# Fitting a nanobody to a bacterial DUF2442 protein

How does a binder grip a surface where acids, bases and greasy side chains lie side by side? That is the problem posed by this site on a bacterial DUF2442 domain-containing protein. Covering hydrophobic surface is generally favorable, but covering a charge strips away its water, a cost that a polar partner must repay.

All structures and effects on binding here are estimates from a structure prediction model, not measurements.

Target sequence: MIYPIAGYKGGNKISRIINVTANDDYTLLIEFEHGNQIRFNMEEMVRKLPYNAISDLEIFKKFRVEDTAICWDADKPTLIPLRLTVDNILFTIRG

Starting nanobody: EVQLVESGGGVVQPGGSLRLSCAASGFTFSRRVMYWYRQAAGIERELIAAINSRGYADYVDSVKGRFTISRDNSENTMYLQMNSLRAEDTGLYYCATILVDSGGPIIVYWGQGTLVTVSS

The two are predicted to dock like this:
């Protein structure tokens, strides 16, 4: 009998991000290893702190992809750097 | 050359009001997110409000309901209306913006600040 491990205890199998495309409508197409994809809409998020900085499309499109996060970096740590983790994304989609 | 110049600071009694201005030049103001920060003596500079290019504003909890950020894109100017001022609002107030340097890094630009003193 295989006993599934519930993600409620902090999750343990976070898919790795292999590619991100940012669109002018504030959506991200996030491609994961093994072929899964999420289209994540940030249009409402960019209206509020802390994501206001990436409501500027030039900034929104200038990100760095980590295995489990999307990052926007700046020369000083003010509103940037912002990290959008896979956990943040999954939590937002469920709500 | 990017320039941000704050003005409107002064001395005011608790409960009073001030309106700060930030005059901007050297970039396309109407397309940028603009910010107000403040710095009290001995404390790190803190973000207090932001307004995006479409006019959507948000605030940290400590100033919500008392401060209003706004912008006039025709005048390349951002404002901070501060009402119900408290002693803890005393500090140097900076405007800021964030730009991408043509294929390079994201850079934060600051003004020199305008001093607000709330004293009884």
């Amino acid at each position: 009998m295989i006993y599934p491990i519930a993600g409620y205890k902090g999750g343990n199998k976070i898919s790795r991000i292999i590619n991100v495309t940012a669109n002018d409508d504030y959506t991200l197409l996030i491609e994961f290893e093994h072929g899964n994809q999420i289209r994540f809409n940030m249009e409402e998020m960019v209206r509020k702190l802390p994501y206001n900085a990436i409501s500027d499309l030039e900034i929104f499109k200038k990100f760095r992809v980590e295995d489990t996060a999307i990052c926007w970096d700046a020369d000083k740590p003010t509103l940037i750097p912002l990290r959008l983790t896979v956990d943040n994304i999954l939590f937002t989609i469920r709500g | 050359e990017v320039q941000l110049v704050e003005s409107g600071g002064g001395v005011v009694q608790p409960g009073g009001s001030l309106r700060l201005s930030c005059a901007a030049s050297g970039f396309t103001f109407s397309r940028r997110v603009m910010y107000w920060y403040r710095q009290a003596a001995g404390i790190e500079r803190e973000l207090i409000a932001a307004i995006n290019s479409r006019g959507y504003a948000d605030y940290v909890d400590s100033v919500k309901g008392r401060f209003t950020i706004s912008r006039d894109n025709s005048e390349n100017t951002m404002y901070l209306q501060m009402n119900s001022l408290r002693a803890e609002d005393t500090g140097l107030y900076y405007c800021a913006t964030i730009l991408v340097d043509s294929g390079g890094p994201i850079i934060v630009y600051w003004g020199q600040g305008t001093l607000v003193t709330v004293s009884s």

Numbering runs sequentially along each chain and follows no antibody scheme. Residues belong to the nanobody unless marked as the target's. Each round makes substitutions in the template, the best design so far, within the binding loops CDR1, CDR2 and CDR3.

## Round 1

Q: If V33P + Y56I + V108Y were made, would binding suffer?

A: Yes, predicted binding would suffer. In the template, Val33 in CDR1 rests against target Asn52, Tyr56 in CDR2 lies against target Arg47, and Val108 in CDR3 skims the target loop around Asp75. The variant cannot be placed reliably, so no single substitution can be blamed.

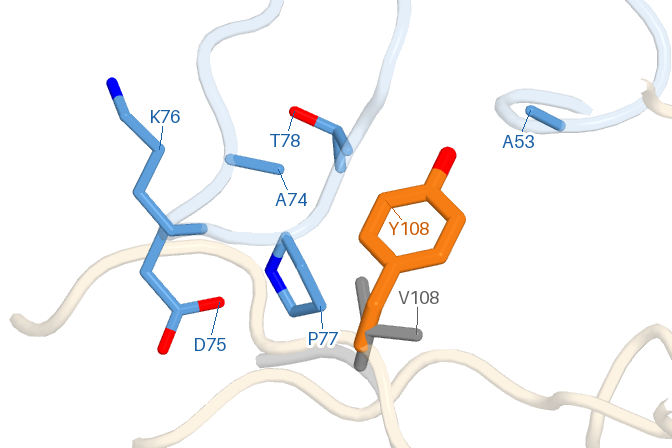
V108Y near target Asp75, Lys76 and Thr78, with the old side chain gray, the new one orange and target residues blue. These views use one predicted model apiece and draw its polar contacts as dashes; a bond that most other predictions lack is treated as absent in the text.

## Round 2

Q: Can you tell me whether binding gets worse or better with R32H + Y56Q?

A: Worse, the model predicts, and the binding arrangement becomes uncertain. Histidine, mostly neutral, may poorly replace the salt bridges from Arg32 in CDR1 to target Asp56 and Glu58, but the Tyr56 ring beside target Arg47 disappears too.

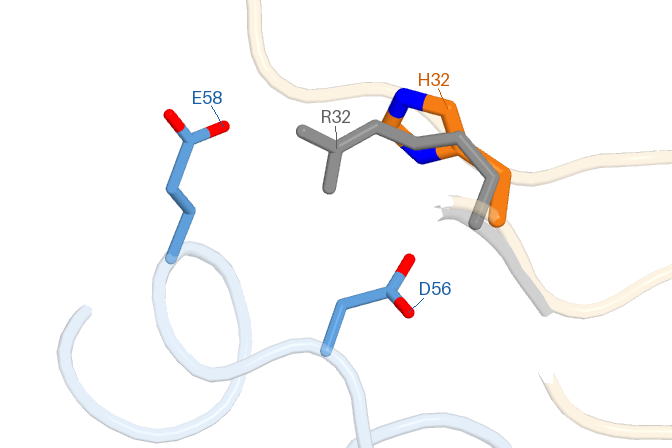
R32H beside target Asp56 and Glu58.

## Round 3

Q: Is binding gained or reduced with R32K + G104Q?

A: Neither; predicted binding is about the same. Lys32 keeps the positive charge and the bridges to target Asp56 and Glu58. Gln104 in CDR3 hydrogen-bonds to target Lys62 through its backbone, just as glycine does. Ile98 also reaches target Leu79, but the template stays unchanged.

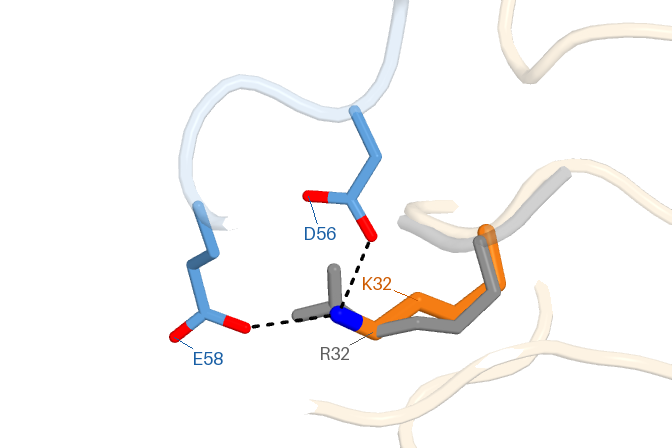
R32K beside target Asp56 and Glu58.

## Round 4

Q: If R31G + I106E were made, would binding suffer?

A: Yes, it is expected to, and no dependable complex emerges. Arg31 in CDR1 only grazes target Asp56, whereas Ile106 in CDR3 nestles against target Lys62, Asp73 and Ala74. Glutamate there might be repelled by target Asp73 and Asp75, though glycine could also loosen CDR1.

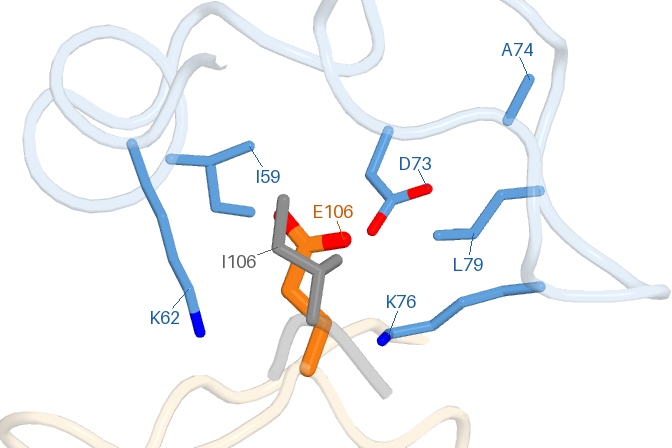
I106E among target Ile59, Lys62, Asp73 and Ala74.

## Round 5

Q: Does binding get worse or better with V33Q + Y59M?

A: Worse, by prediction. Val33 touches target Asn52, while Tyr59 in CDR2 hardly reaches target Leu49. Without a trustworthy placement of the variant, the contacts cannot explain the decline.

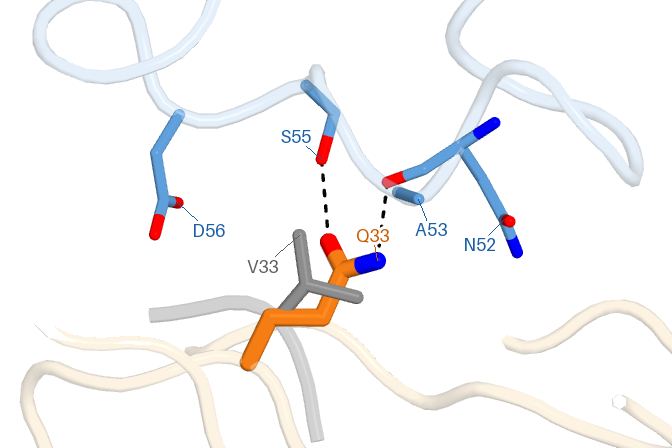
V33Q near target Asn52, Ala53, Ser55 and Asp56.

## Round 6

Q: Is binding gained or reduced with R54L + Y56R + Y59W?

A: Reduced, in the model, which finds no convincing fit. Leucine removes the salt bridge from Arg54 in CDR2 to target Glu43, along with a like-charge encounter with target Arg47. Arg56 may recreate that repulsion, and Trp59 adds bulk at the rim.

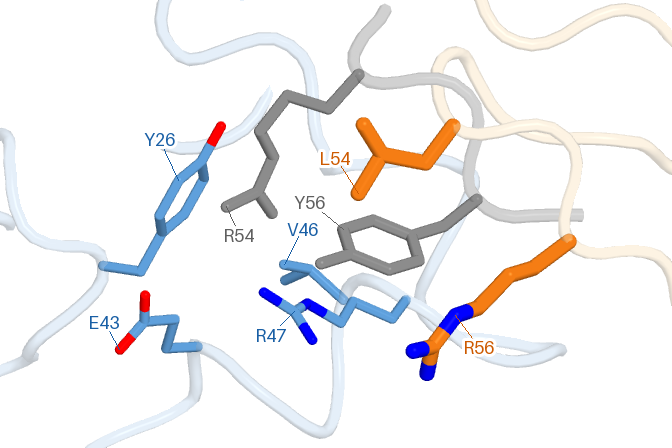
R54L + Y56R near target Tyr26, Glu43 and Arg47.

## Round 7

Q: If R54W + I107H were made, would binding suffer?

A: No, predicted binding would actually improve. Trp54 gives up the bridge to target Glu43, but lies against target Tyr26 and brings no positive charge near target Arg47. In CDR3, His107 hydrogen-bonds to target Asp75, which isoleucine only brushes. Ile98 and Ile106 also gain contact with target Leu79 and Ile80, respectively. Either substitution may be responsible, and both enter the template.

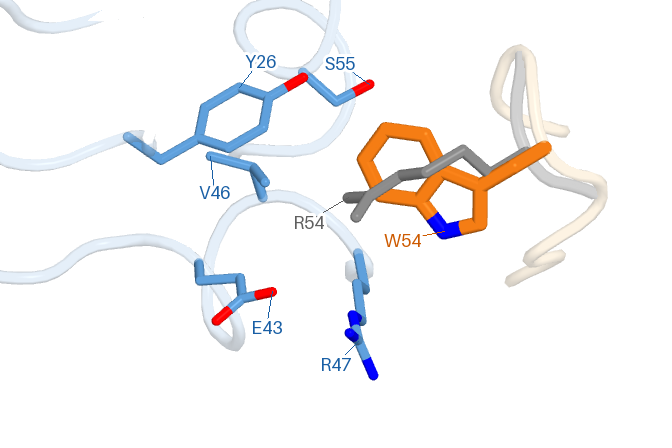
R54W near target Tyr26, Glu43 and Arg47.

## Round 8

Q: Can you tell me whether binding gets worse or better with G104F + P105H?

A: Worse, as computed. Phe104 keeps the backbone bond to target Lys62 and leans on that residue, while His105 meets target Asp75. However, Ile98 leaves target Leu79 and Ile106 leaves target Ile59. The new contacts may come at the expense of hydrophobic packing elsewhere in CDR3.

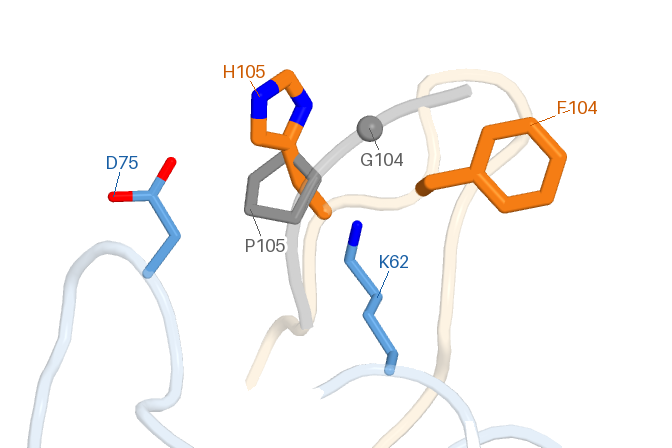
G104F + P105H beside target Lys62 and Asp75.

## Round 9

Q: Is binding gained or reduced with R32K + Y56E?

A: Gained, the model predicts. Glu56 replaces tyrosine's hydrogen bond to target Arg47 with a salt bridge, and Trp54 settles against the same arginine, although Ile98 loses target Leu79. Lys32 preserves its bridges. Since R32K is part of the neutral pair in round 3, Glu56 is the likelier contributor, though it is never tested alone. Both carry forward.

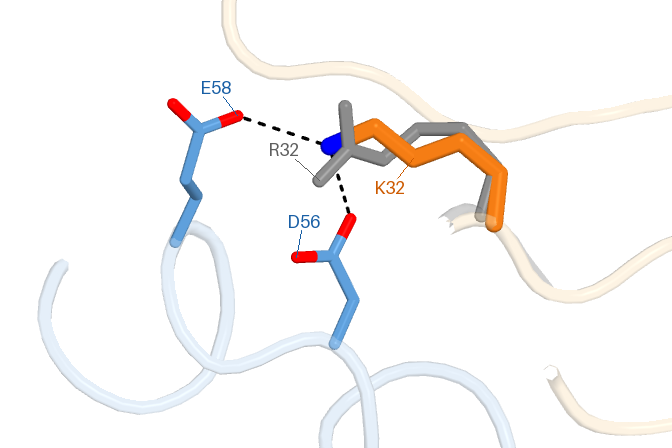
R32K facing target Asp56 and Glu58.

## Round 10

Q: If Y59V + V108W were made, would binding suffer?

A: Yes, modelled binding would suffer. Val108 now makes a backbone hydrogen bond to target Asp75 and touches target Lys76 and Thr78. Tryptophan trades these for target Leu79, which framework Leu47 lets go, suggesting that the large ring fits poorly. Position 59 remains peripheral.

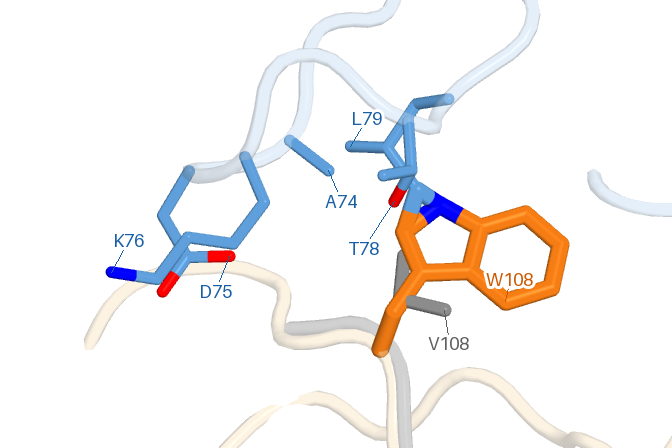
V108W near target Asp75, Lys76, Thr78 and Leu79.

## Round 11

Q: Does binding get worse or better with Y59V + I106L?

A: Worse, according to the prediction. Leu106 keeps most of isoleucine's contacts, exchanging target Ile80 for Ile59, and framework Tyr37 gains a hydrogen bond to the backbone of target Leu79. Val59 still just skims target Leu49. These small shifts offer no clear explanation.

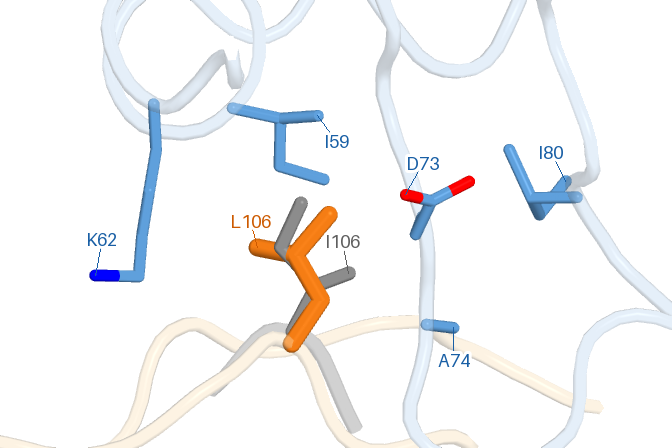
I106L among target Ile59, Lys62, Asp73, Ala74 and Ile80.

## Round 12

Q: Is binding gained or reduced with K32N + H107K?

A: Reduced, as modelled. Neutral Asn32 forfeits the bridges to target Asp56 and Glu58, and Lys107 touches target Asp75 without histidine's hydrogen bond. Arg31 steps in to pair with target Asp56, apparently without making up the loss.

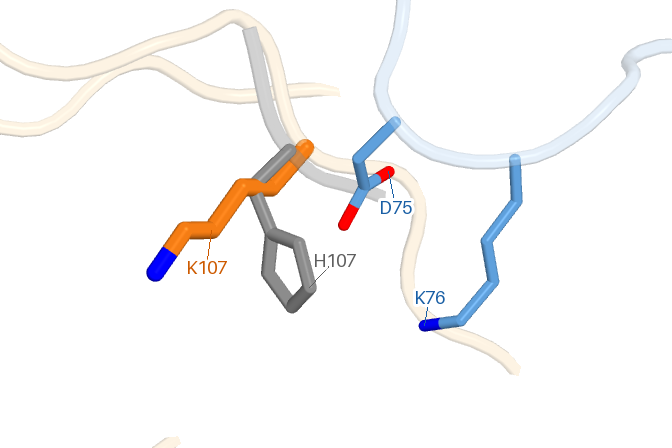
H107K beside target Asp75 and Lys76.

## Round 13

Q: If V33S + V108Y were made, would binding suffer?

A: Yes, predicted binding would suffer badly. Ser33 forms hydrogen bonds to target Ser55 and Asp56, but Lys32 loses its bridge to that aspartate, and Tyr35 its bond to the backbone of target Ala53. Tyr108 meets target Ala74 and drops the backbone bond to target Asp75. Both loops seem disturbed.

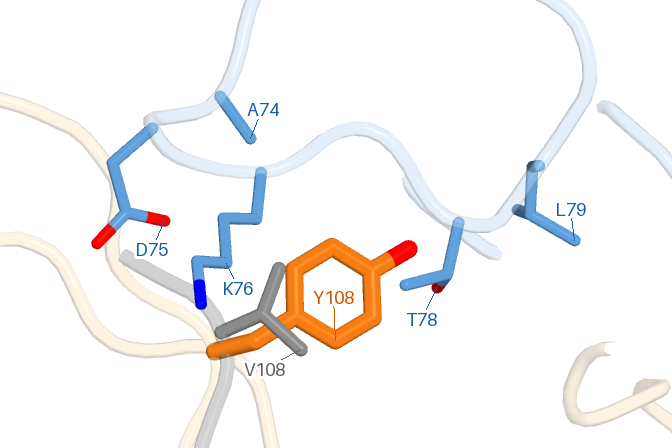
V108Y near target Ala74, Asp75, Lys76 and Thr78.

## Round 14

Q: Can you tell me whether binding gets worse or better with V33S + Y35S + I106H?

A: Better, the model predicts. In CDR1, Ser33 hydrogen-bonds to the backbone of target Asn52, and Ser35 bonds to the same residue, giving up tyrosine's contacts with target Ala53 and Leu79. His106 bonds to the backbone of target Lys62 and pairs its own backbone with target Asp73 as well as Asp75. Pro105 settles along that stretch, while Gly104 loses its bond to target Lys62.

All three substitutions join the template. V33S also appears in round 13, so a combination's fate says little about any one member.

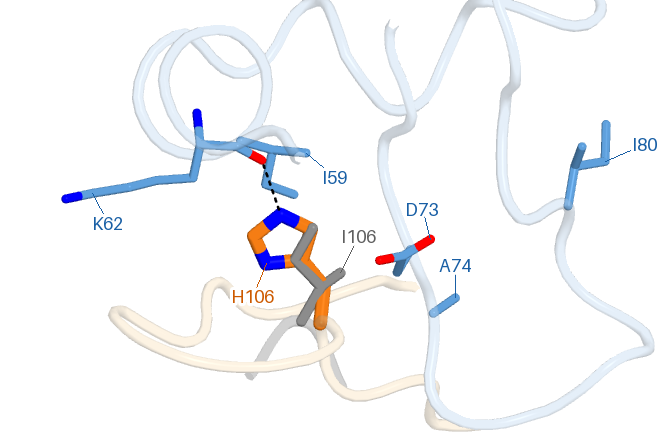
I106H among target Ile59, Lys62, Asp73 and Ala74.

## Round 15

Q: Is binding gained or reduced with W54K + H106Y?

A: Greatly reduced, by prediction. Lys54 finds no lasting partner where tryptophan covers target Tyr26 and Arg47. Tyr106 reaches target Ile59 and Trp72 but loses the backbone pairing with target Asp73 and Asp75. The bridge from Lys32 to target Asp56 also breaks, so the damage appears widespread.

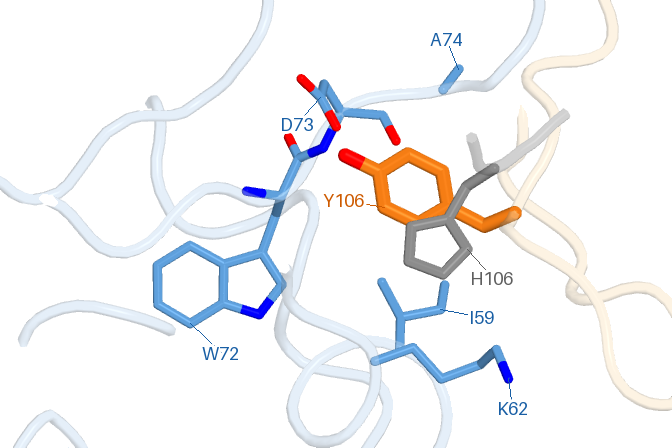
H106Y among target Ile59, Lys62, Trp72 and Asp73.

## Round 16

Q: If V100H + V108W were made, would binding suffer?

A: Yes, it is predicted to. Val100 in CDR3 fits against target Glu58, Ile59 and Lys62, of which histidine keeps only the lysine. Trp108 touches target Ala53 and Thr78 but lacks valine's backbone bonds to target Asp75 and Lys76. Both positions may suit compact side chains.

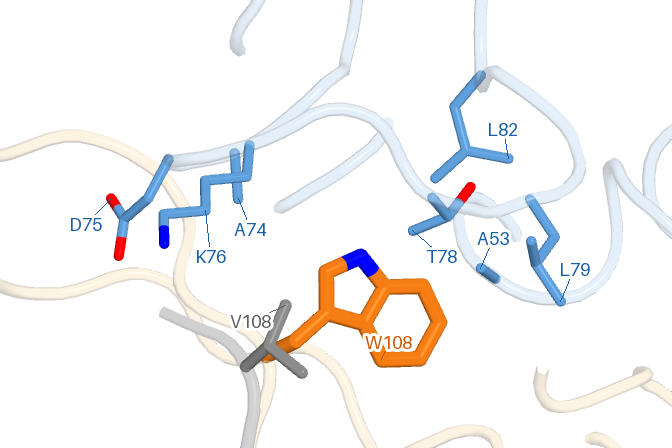
V108W near target Ala53, Asp75, Lys76 and Thr78.

## Round 17

Q: Does binding get worse or better with K32H + W54K + H106F?

A: Far worse, as computed. His32 offers a hydrogen bond to target Asp56 in place of the salt bridges, and Lys54 again sits idle. Phe106 makes broad contact, including with target Ile59 and Trp72, but lacks histidine's bonds to the backbone of target Lys62 and Asp73. Any of these losses could contribute.

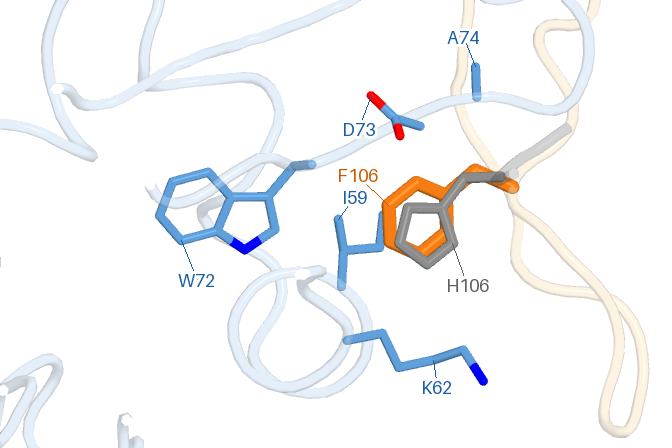
H106F among target Ile59, Lys62, Trp72 and Asp73.

## Round 18

Q: Is binding gained or reduced with D58G + Y59I + V100Y?

A: Sharply reduced, in the prediction, with no reliable docking. Glycine removes the side chain of Asp58, a CDR2 residue that lies along target Lys48 and Leu49 and bonds to the latter's backbone. Tyr100 might crowd the target helix at Glu58 and Ile59. The role of Y59I is unclear.

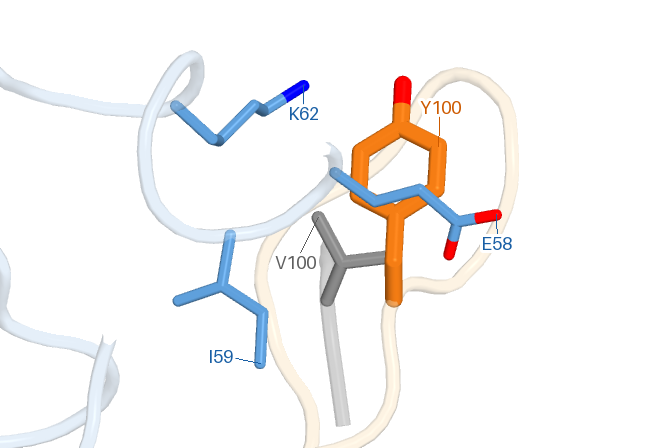
V100Y beside target Glu58, Ile59 and Lys62.

## What this target wants

The best design comes from round 14 and is predicted to bind far better than the starting nanobody. It carries R32K + V33S + Y35S + R54W + Y56E + I106H + I107H.

Final nanobody: EVQLVESGGGVVQPGGSLRLSCAASGFTFSRKSMSWYRQAAGIERELIAAINSWGEADYVDSVKGRFTISRDNSENTMYLQMNSLRAEDTGLYYCATILVDSGGPHHVYWGQGTLVTVSS

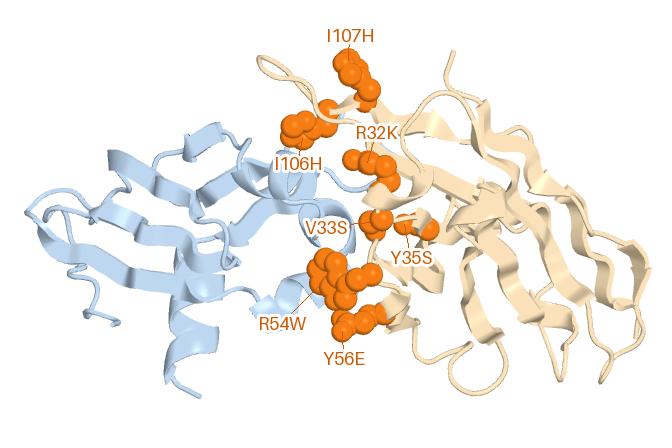
The final complex, with the target pale blue, the nanobody pale orange and side chains that differ from the start as orange spheres.

The predictions favor matching charge locally: lysine or arginine at position 32 for target Asp56 and Glu58, and glutamate at 56 for target Arg47. Nearby, they favor tryptophan at 54 against target Tyr26 and Arg47, with Asp58 retained beside target Leu49.

Small hydrogen-bonding serines at 33 and 35 appear to suit target Asn52, though they arrive together with His106 and cannot be credited separately. In CDR3, the favored arrangement sets hydrophobic Ile98 and Val100 against target Ile59, while Pro105, His106, His107 and Val108 follow the target loop from Asp73 to Lys76, held largely by backbone hydrogen bonds.

The predictions disfavor combinations that remove the charge at 32, put lysine at 54, place aromatic rings at 100 or 108, or swap His106 for phenylalanine or tyrosine. Every variant replacing Tyr59 also fares worse, despite its marginal contact. None of these substitutions is tested alone, but together they suggest avoiding extra bulk wherever it costs a salt bridge or a backbone hydrogen bond.